# Fitting an antibody to the helices of an Asticcacaulis toxin

A tyrosine stands out on one helix of this toxin from Asticcacaulis, offering an aromatic surface amid leucines and acidic side chains. The binder set against it was an antibody Fv. All structures and effects described here were predicted by computation, and none was checked in an experiment.

Target: MAAYKLSVDARNRLAEIYEYTLLNFGERQADAYYLALHETFERLAHSPLMGRTFRAYRRHDHGQYAIFYTPADGEIVIAQIFHHSENIDARLR

Starting antibody: VH: QVQLVQSGAEVKKPGSSVKVSCKASGYTSSRLYIHWVRQAPGQGLEWIGVIIAFMDYIAYNQKFKGRATITADKSTSTAYMELSSLRSEDTAVYYCARNYSSDDDSYSSMSVWGQGTLVTVSS VL: QIQLTQSPSSLSASVGDRVTITCSASSSNTYLYWYQQKPGKAPKAWIYKNSNLESGVPSRFSGSGSGTDYTLTISSLQPEDFATYYCQQIQVTSRTFGGGTKVEIK

Predicted structure:
Amino acid sequence: MAAYKLSVDARNRLAEIYEYTLLNFGERQADAYYLALHETFERLAHSPLMGRTFRAYRRHDHGQYAIFYTPADGEIVIAQIFHHSENIDARLR
Amino acid sequence: QVQLVQSGAEVKKPGSSVKVSCKASGYTSSRLYIHWVRQAPGQGLEWIGVIIAFMDYIAYNQKFKGRATITADKSTSTAYMELSSLRSEDTAVYYCARNYSSDDDSYSSMSVWGQGTLVTVSS
Amino acid sequence: QIQLTQSPSSLSASVGDRVTITCSASSSNTYLYWYQQKPGKAPKAWIYKNSNLESGVPSRFSGSGSGTDYTLTISSLQPEDFATYYCQQIQVTSRTFGGGTKVEIK
């Protein structure tokens, strides 16, 4: 089975996305969006070249969020998740 | 109804540790999303940290980093908060709290609180 | 880190008085929440998202404000309203409480 890990930054960002969705749309929507993001991470782990290249990362968009990831031995690392409205060039290392 | 039931009061010596438990029960989601808050006698509420167990996410108030450890056992729906290197200033009532598991707009409020656990630190 | 300053720290009032307490945030862009706490009891959620009353909260309570300045108002104070009121803001998953406002009978 293809595998993925979340970096500390991505895990914190995912918690922020969950809390935002919870505050504005409720638990059902927050749970659904959380599960959909993980489903996307699984697809990226299965097909790591799906995202387009961006600096040292690959990028795949999920709704209003950009997912940045890198391959590692037998798995991918989800390095960061930014909302499209953020200054990604300034914030992505 | 969701309820949070905490372990009983404890008396501890300075320099020791305490571990308070918080068991969630009721008819709501089994997702374990628990905050820890303390209140020293005559003082205000102080947030210690949070665990969102289904996300493997834990965050701490910077004041308690290095001394507080928050954990959970998903199989028993129980969260734990351990505070080490206890001092007399750590004497407080320790609460666990969570939001309701529902779609209503009040979910973000800390609407369900445990009964509190008095921890007394004295020599 | 968000800081919340409540004012006043305590007040004395009579039954029937209009009471206003304030909460000033060091930063904006998040909702404000209010909690009521009586001695020896856990806090109760009272007002959510600036102005919405939790279920069972009497209509004499109201919340207002936006940005950095918020108020909780009791239009006609009742004996059961003597308590300490805390404001709270959320940053990501963390919670920050104000220092509290104790409402006492005169």

Numbering is sequential along each chain. Antibody residues are marked heavy or light, and all others, including that tyrosine, Y18, belong to the target. Each variant was built on and compared with the reference, the best design up to that point.

## The helix end around L22 and N24

The first variant combined heavy Y107→A with light Y31→L. The heavy tyrosine had rested against L22 and E27, while the light one only grazed N24. Predicted affinity was higher, and this became the reference. Neither new residue made steady contact, but heavy Y33 reached L22 and light T93 gained a backbone hydrogen bond with E19. Removing bulk may have let neighbours settle, though neither mutation was tested alone.

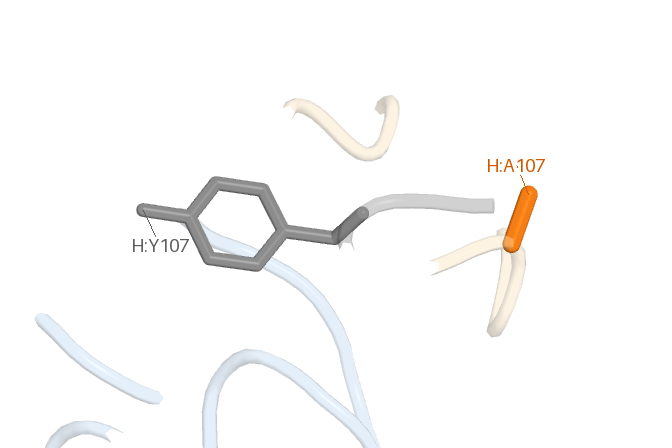
Heavy Y107→A, with the old binder overlaid on the new pose, the old side chain gray and the new orange; target residues, blue in other close-ups, are too distant to appear. Throughout, dashed lines are the polar contacts of just the one model drawn; the text goes by what most predictions agree on, which may be fewer bonds.

## Aromatic contacts from N12 to Y34

Heavy F54→R replaced a ring that lay against Y18 and Y34. The result was a predicted loss. Arginine still touched Y34 and formed a salt bridge with D31, which apparently did not repay the lost packing against Y18.

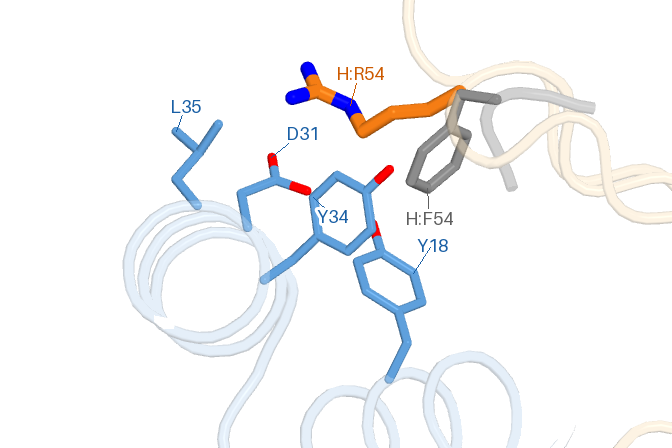
Heavy F54→R with target Y18, D31, Y34 and L35.

Heavy Y57→N shortened a side chain that covered N12 and A15. Predicted affinity fell sharply. Asparagine hydrogen-bonded to N12 but left A15, suggesting that a small polar group could not substitute for the broad ring.

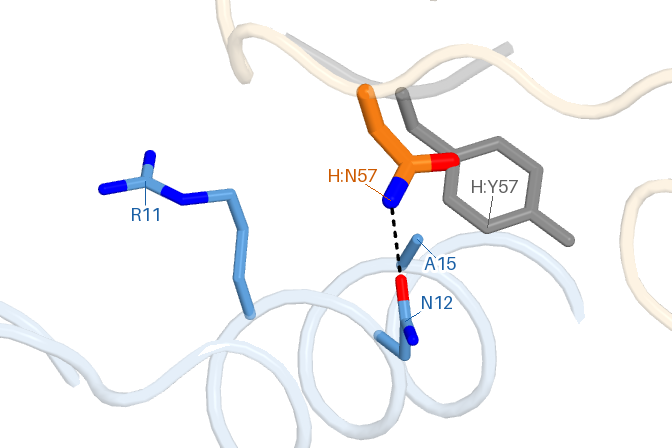
Heavy Y57→N with target R11, N12 and A15.

Heavy Y33→F removed the hydroxyl from a residue that hydrogen-bonded to E19 and touched L22, while heavy S106→F enlarged one with no stable contact. Together they lowered predicted affinity. Heavy F33 met Y18 and L22, and heavy F106 reached F25 and G26. The missing bond to E19 may have outweighed this new packing.

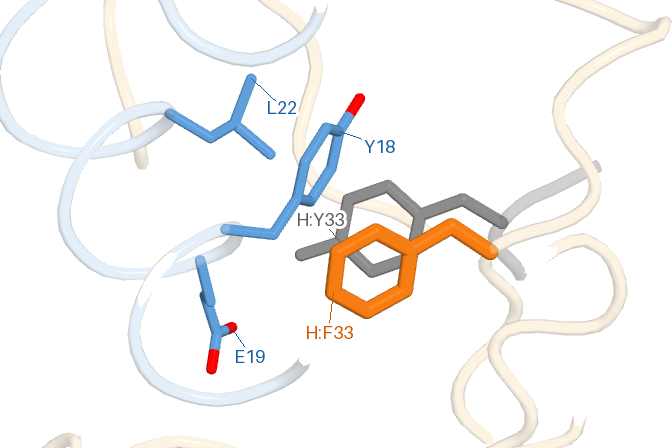
Heavy Y33→F with target Y18, E19 and L22.

Heavy I52→V trimmed a side chain that just brushed A15. This brought a predicted loss. Valine made no lasting contact, but so small a change does not clearly explain the result.

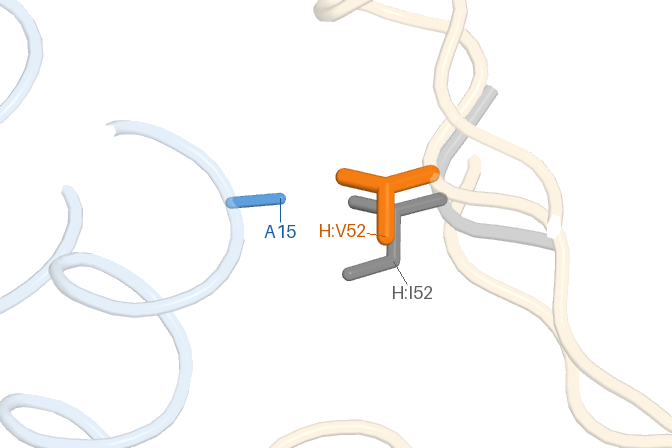
Heavy I52→V beside target A15.

## The charged edges at E16, R28 and D31

The next variant joined heavy D103→E, light Q91→K and light T93→Y. The aspartate had formed a salt bridge with R28, the glutamine had skimmed E19, and the threonine had a backbone hydrogen bond with E19. Predicted affinity was lower. The glutamate let go of R28, the lysine stayed marginal, and the tyrosine lay against N12 and E16 instead of E19. Either lost interaction could have been responsible.

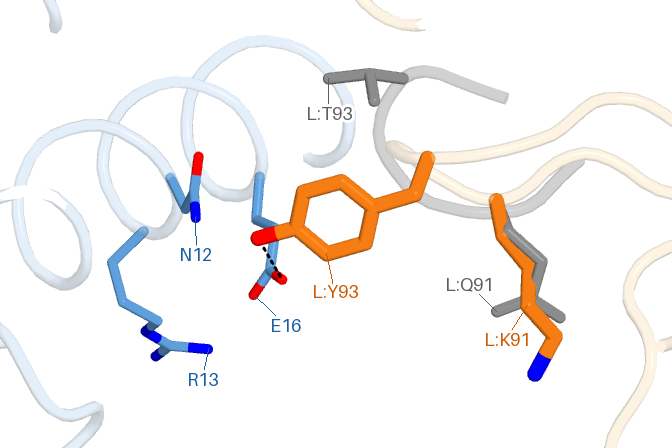
Light T93→Y and light Q91→K with target N12, R13 and E16, the old binder overlaid on the new pose.

Heavy D103→E was also combined with heavy I52→T and light K49→T. The original residues had, respectively, paired with R28, grazed A15 and hydrogen-bonded to the L23 backbone. A large predicted loss followed. The antibody could not be placed reliably, so no structural explanation was available.

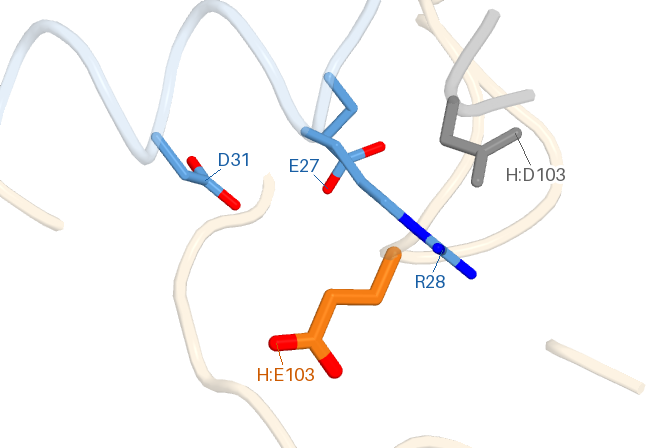
Heavy D103→E with target E27, R28 and D31, the variant overlaid on the earlier design's pose.

Heavy R31→Y, heavy S108→F and light V92→K changed a salt-bridge partner of D31, a serine bonded to the L23 backbone and a valine resting on E16. Predicted affinity dropped. The tyrosine touched D31 without pairing charges, the phenylalanine covered L22 and L23, and the lysine formed a salt bridge with E16. These additions seemingly failed to offset the polar contacts given up.

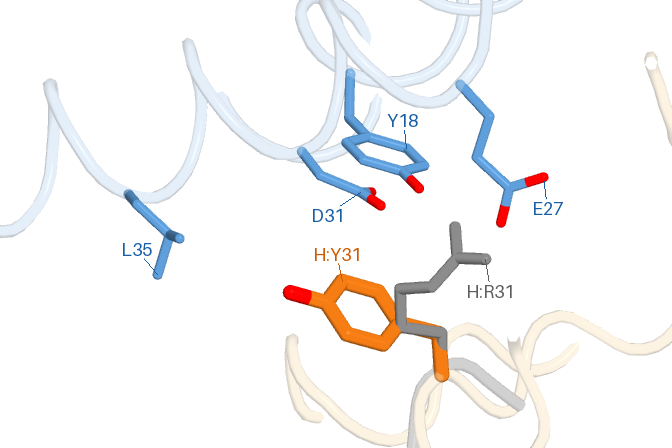
Heavy R31→Y with target Y18, E27, D31 and L35.

## Along the helix from L23 to N12

Heavy N99→Y put a ring where asparagine had scarcely reached L22 and L23. It gave a predicted gain and was carried into the reference. Tyrosine settled against both leucines, and heavy D104 gained backbone hydrogen bonds with E27 and R28. Better coverage of the hydrophobic patch probably helped, perhaps also by repositioning CDR-H3.

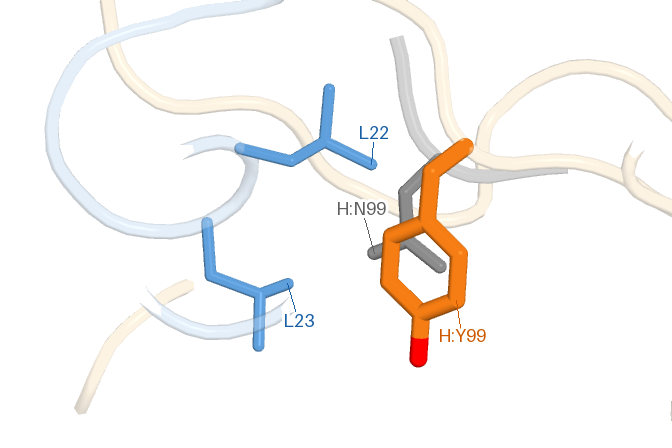
Heavy N99→Y with target L22 and L23.

Heavy Y57→I and heavy A107→I altered the ring over N12 and A15 and an alanine that now touched N24. Predicted affinity was much lower. Heavy I57 contacted R11 instead, heavy I107 only grazed G26, and heavy D104 lost its backbone bonds. This fitted a need for the ring at heavy position 57, although either mutation could have contributed.

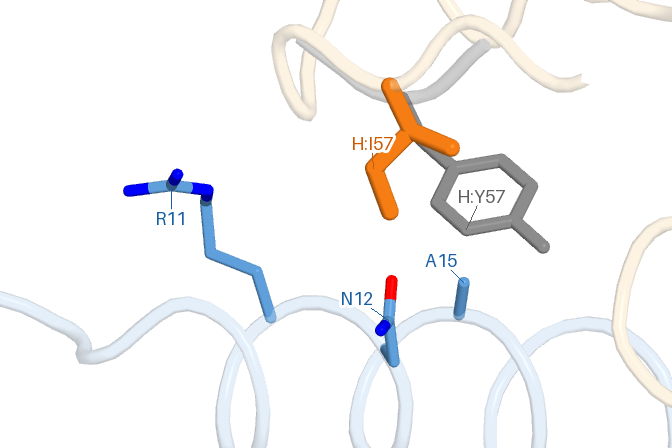
Heavy Y57→I with target R11, N12 and A15.

Heavy Y33→R came with heavy R98→S and heavy S108→L. The tyrosine had contacted Y18, E19 and L22, the arginine had paired with E27, and the serine had hydrogen-bonded to the L22 backbone. The predicted loss was large. In a shifted pose, heavy R33 formed a salt bridge with E19, heavy S98 had no steady partner, and heavy L108 touched L22 and L23. Losing several anchors at once plausibly unseated the antibody.

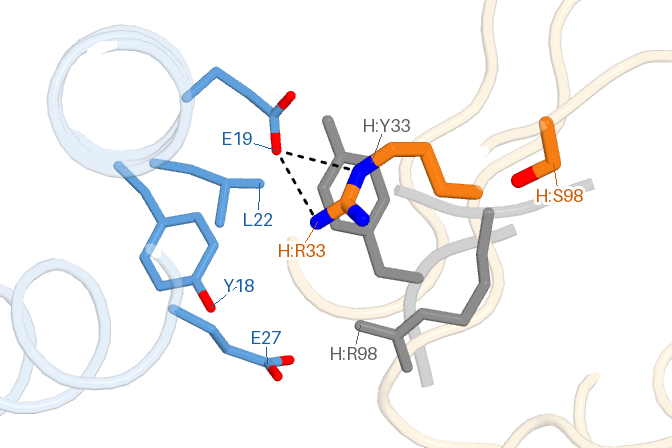
Heavy Y33→R and heavy R98→S with target Y18, E19, L22 and E27.

## The patch between A15, Y18 and Y34

Heavy M55→I, heavy S106→P and light R95→F were made together. The methionine had lain against L14, A15, Y18 and Y34, the serine had shared a backbone hydrogen bond with G26, and the arginine had paired with E19. Predicted affinity rose, and all three entered the reference. Isoleucine kept A15, Y18 and Y34 and added a backbone hydrogen bond to Y34. Proline met N24, while light F95 had no steady contact. Nearby, heavy I52 reached Y18 and heavy F54 spread onto D31 and L35. A snugger CDR-H2 is one possible reason, but no mutation was isolated.

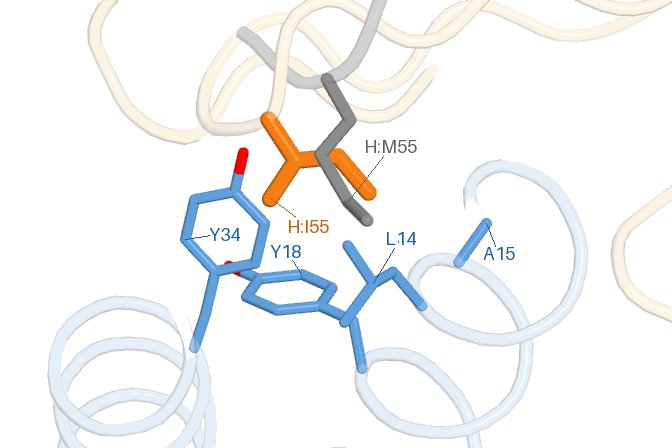
Heavy M55→I with target L14, A15, Y18 and Y34.

Heavy I55→F then enlarged the residue facing A15, Y18 and Y34. This caused a steep predicted loss. The ring touched the same residues, but the backbone bond to Y34 disappeared and heavy F54 left Y18. The adjacent phenylalanines may have crowded each other.

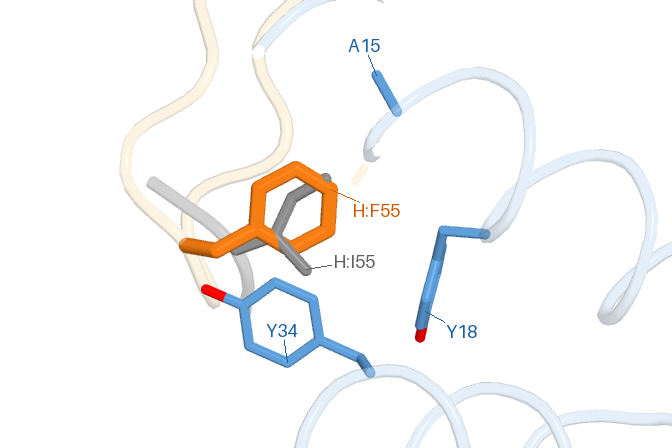
Heavy I55→F with target A15, Y18 and Y34.

## E27, R28 and their surroundings

Heavy Y57→L, heavy D103→K and heavy D104→Y replaced the ring on N12 and A15 and both aspartates paired with R28. Predicted affinity was far lower. Leucine retained only A15, and neither new CDR-H3 residue held the target. Removing negative charge beside R28 probably compounded the loss of the ring.

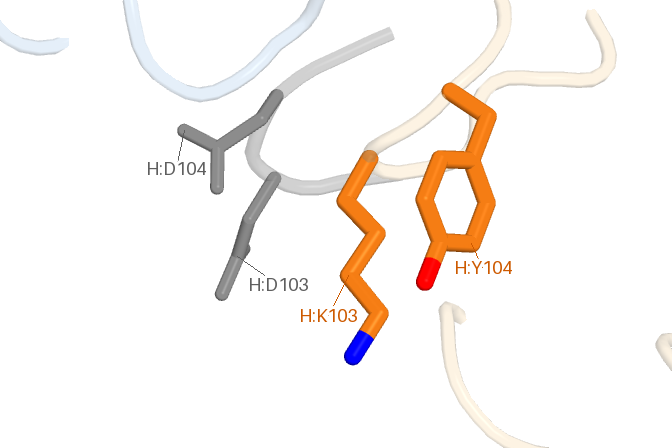
Heavy D103→K and heavy D104→Y, the old binder overlaid on the new pose, with no target residue near enough to draw.

Heavy Y27→R changed a residue that hardly met E27, and heavy R31→H changed one forming salt bridges with E27 and D31. Predicted affinity was essentially unchanged, so the reference stayed. Heavy R27 found no stable partner, while the histidine lay against D31 and hydrogen-bonded to it, perhaps compensating for the salt bridges.

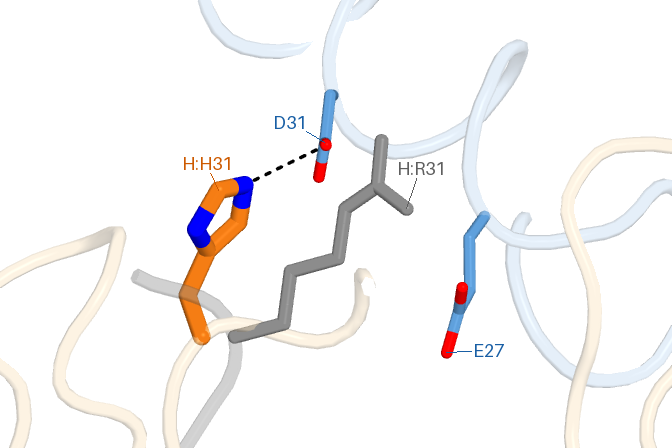
Heavy R31→H with target E27 and D31.

Heavy I55→L, heavy D103→E and heavy D104→G altered the contact with A15, Y18 and Y34 and the acidic pair at R28. The outcome was a predicted loss. Leucine traded Y18 for L14, and its backbone bond moved to R11. Glutamate kept the R28 salt bridge but lost the backbone bonds to E27 and R28, and glycine made no steady contact. Exact shape may therefore have mattered even where the chemistry was conserved.

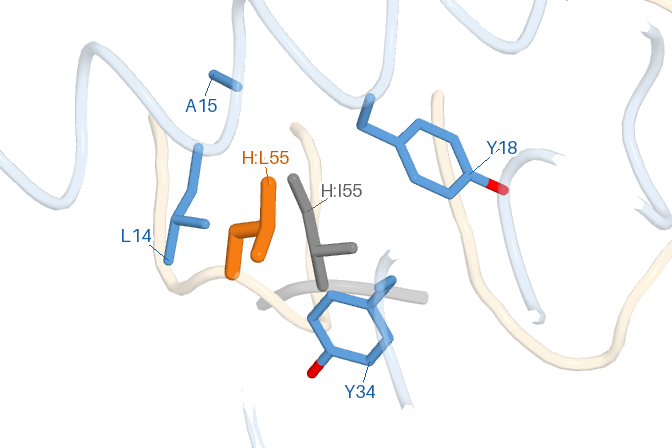
Heavy I55→L with target L14, A15, Y18 and Y34.

## The whole interface

The best design carried heavy M55→I, heavy N99→Y, heavy S106→P, heavy Y107→A, light Y31→L and light R95→F. Its predicted affinity was far higher than that of the starting antibody.

Final antibody: VH: QVQLVQSGAEVKKPGSSVKVSCKASGYTSSRLYIHWVRQAPGQGLEWIGVIIAFIDYIAYNQKFKGRATITADKSTSTAYMELSSLRSEDTAVYYCARYYSSDDDPASSMSVWGQGTLVTVSS VL: QIQLTQSPSSLSASVGDRVTITCSASSSNTLLYWYQQKPGKAPKAWIYKNSNLESGVPSRFSGSGSGTDYTLTISSLQPEDFATYYCQQIQVTSFTFGGGTKVEIK

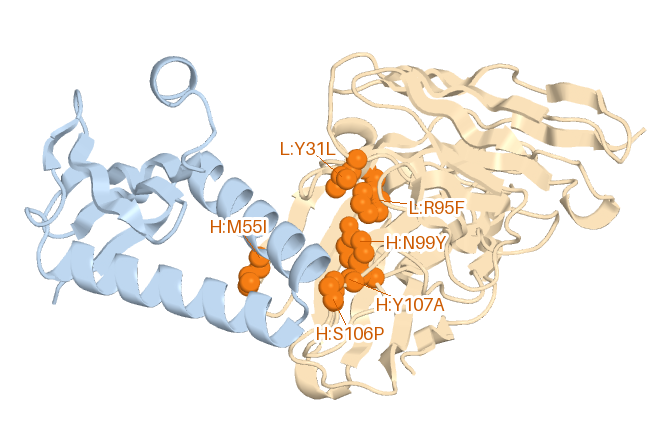
The final complex, with the target pale blue, the antibody pale orange and side chains that differ from the start as orange spheres.

The predictions favored closely fitted packing over A15, Y18 and Y34, supplied by heavy I52, heavy F54, heavy I55 and heavy Y57. They also favored tyrosines at heavy positions 33 and 99, which could cover the L22–L23 patch while hydrogen-bonding to E19. Charge pairing from heavy R98 to E27, and from heavy D103 and heavy D104 to R28, looked worth keeping, though the evidence came from combined mutations. The salt bridges of heavy R31 and light R95 appeared more dispensable.

The clearest changes to avoid were removing the ring at heavy position 57, adding one at heavy position 55, and exchanging packing against Y18 for a new salt bridge.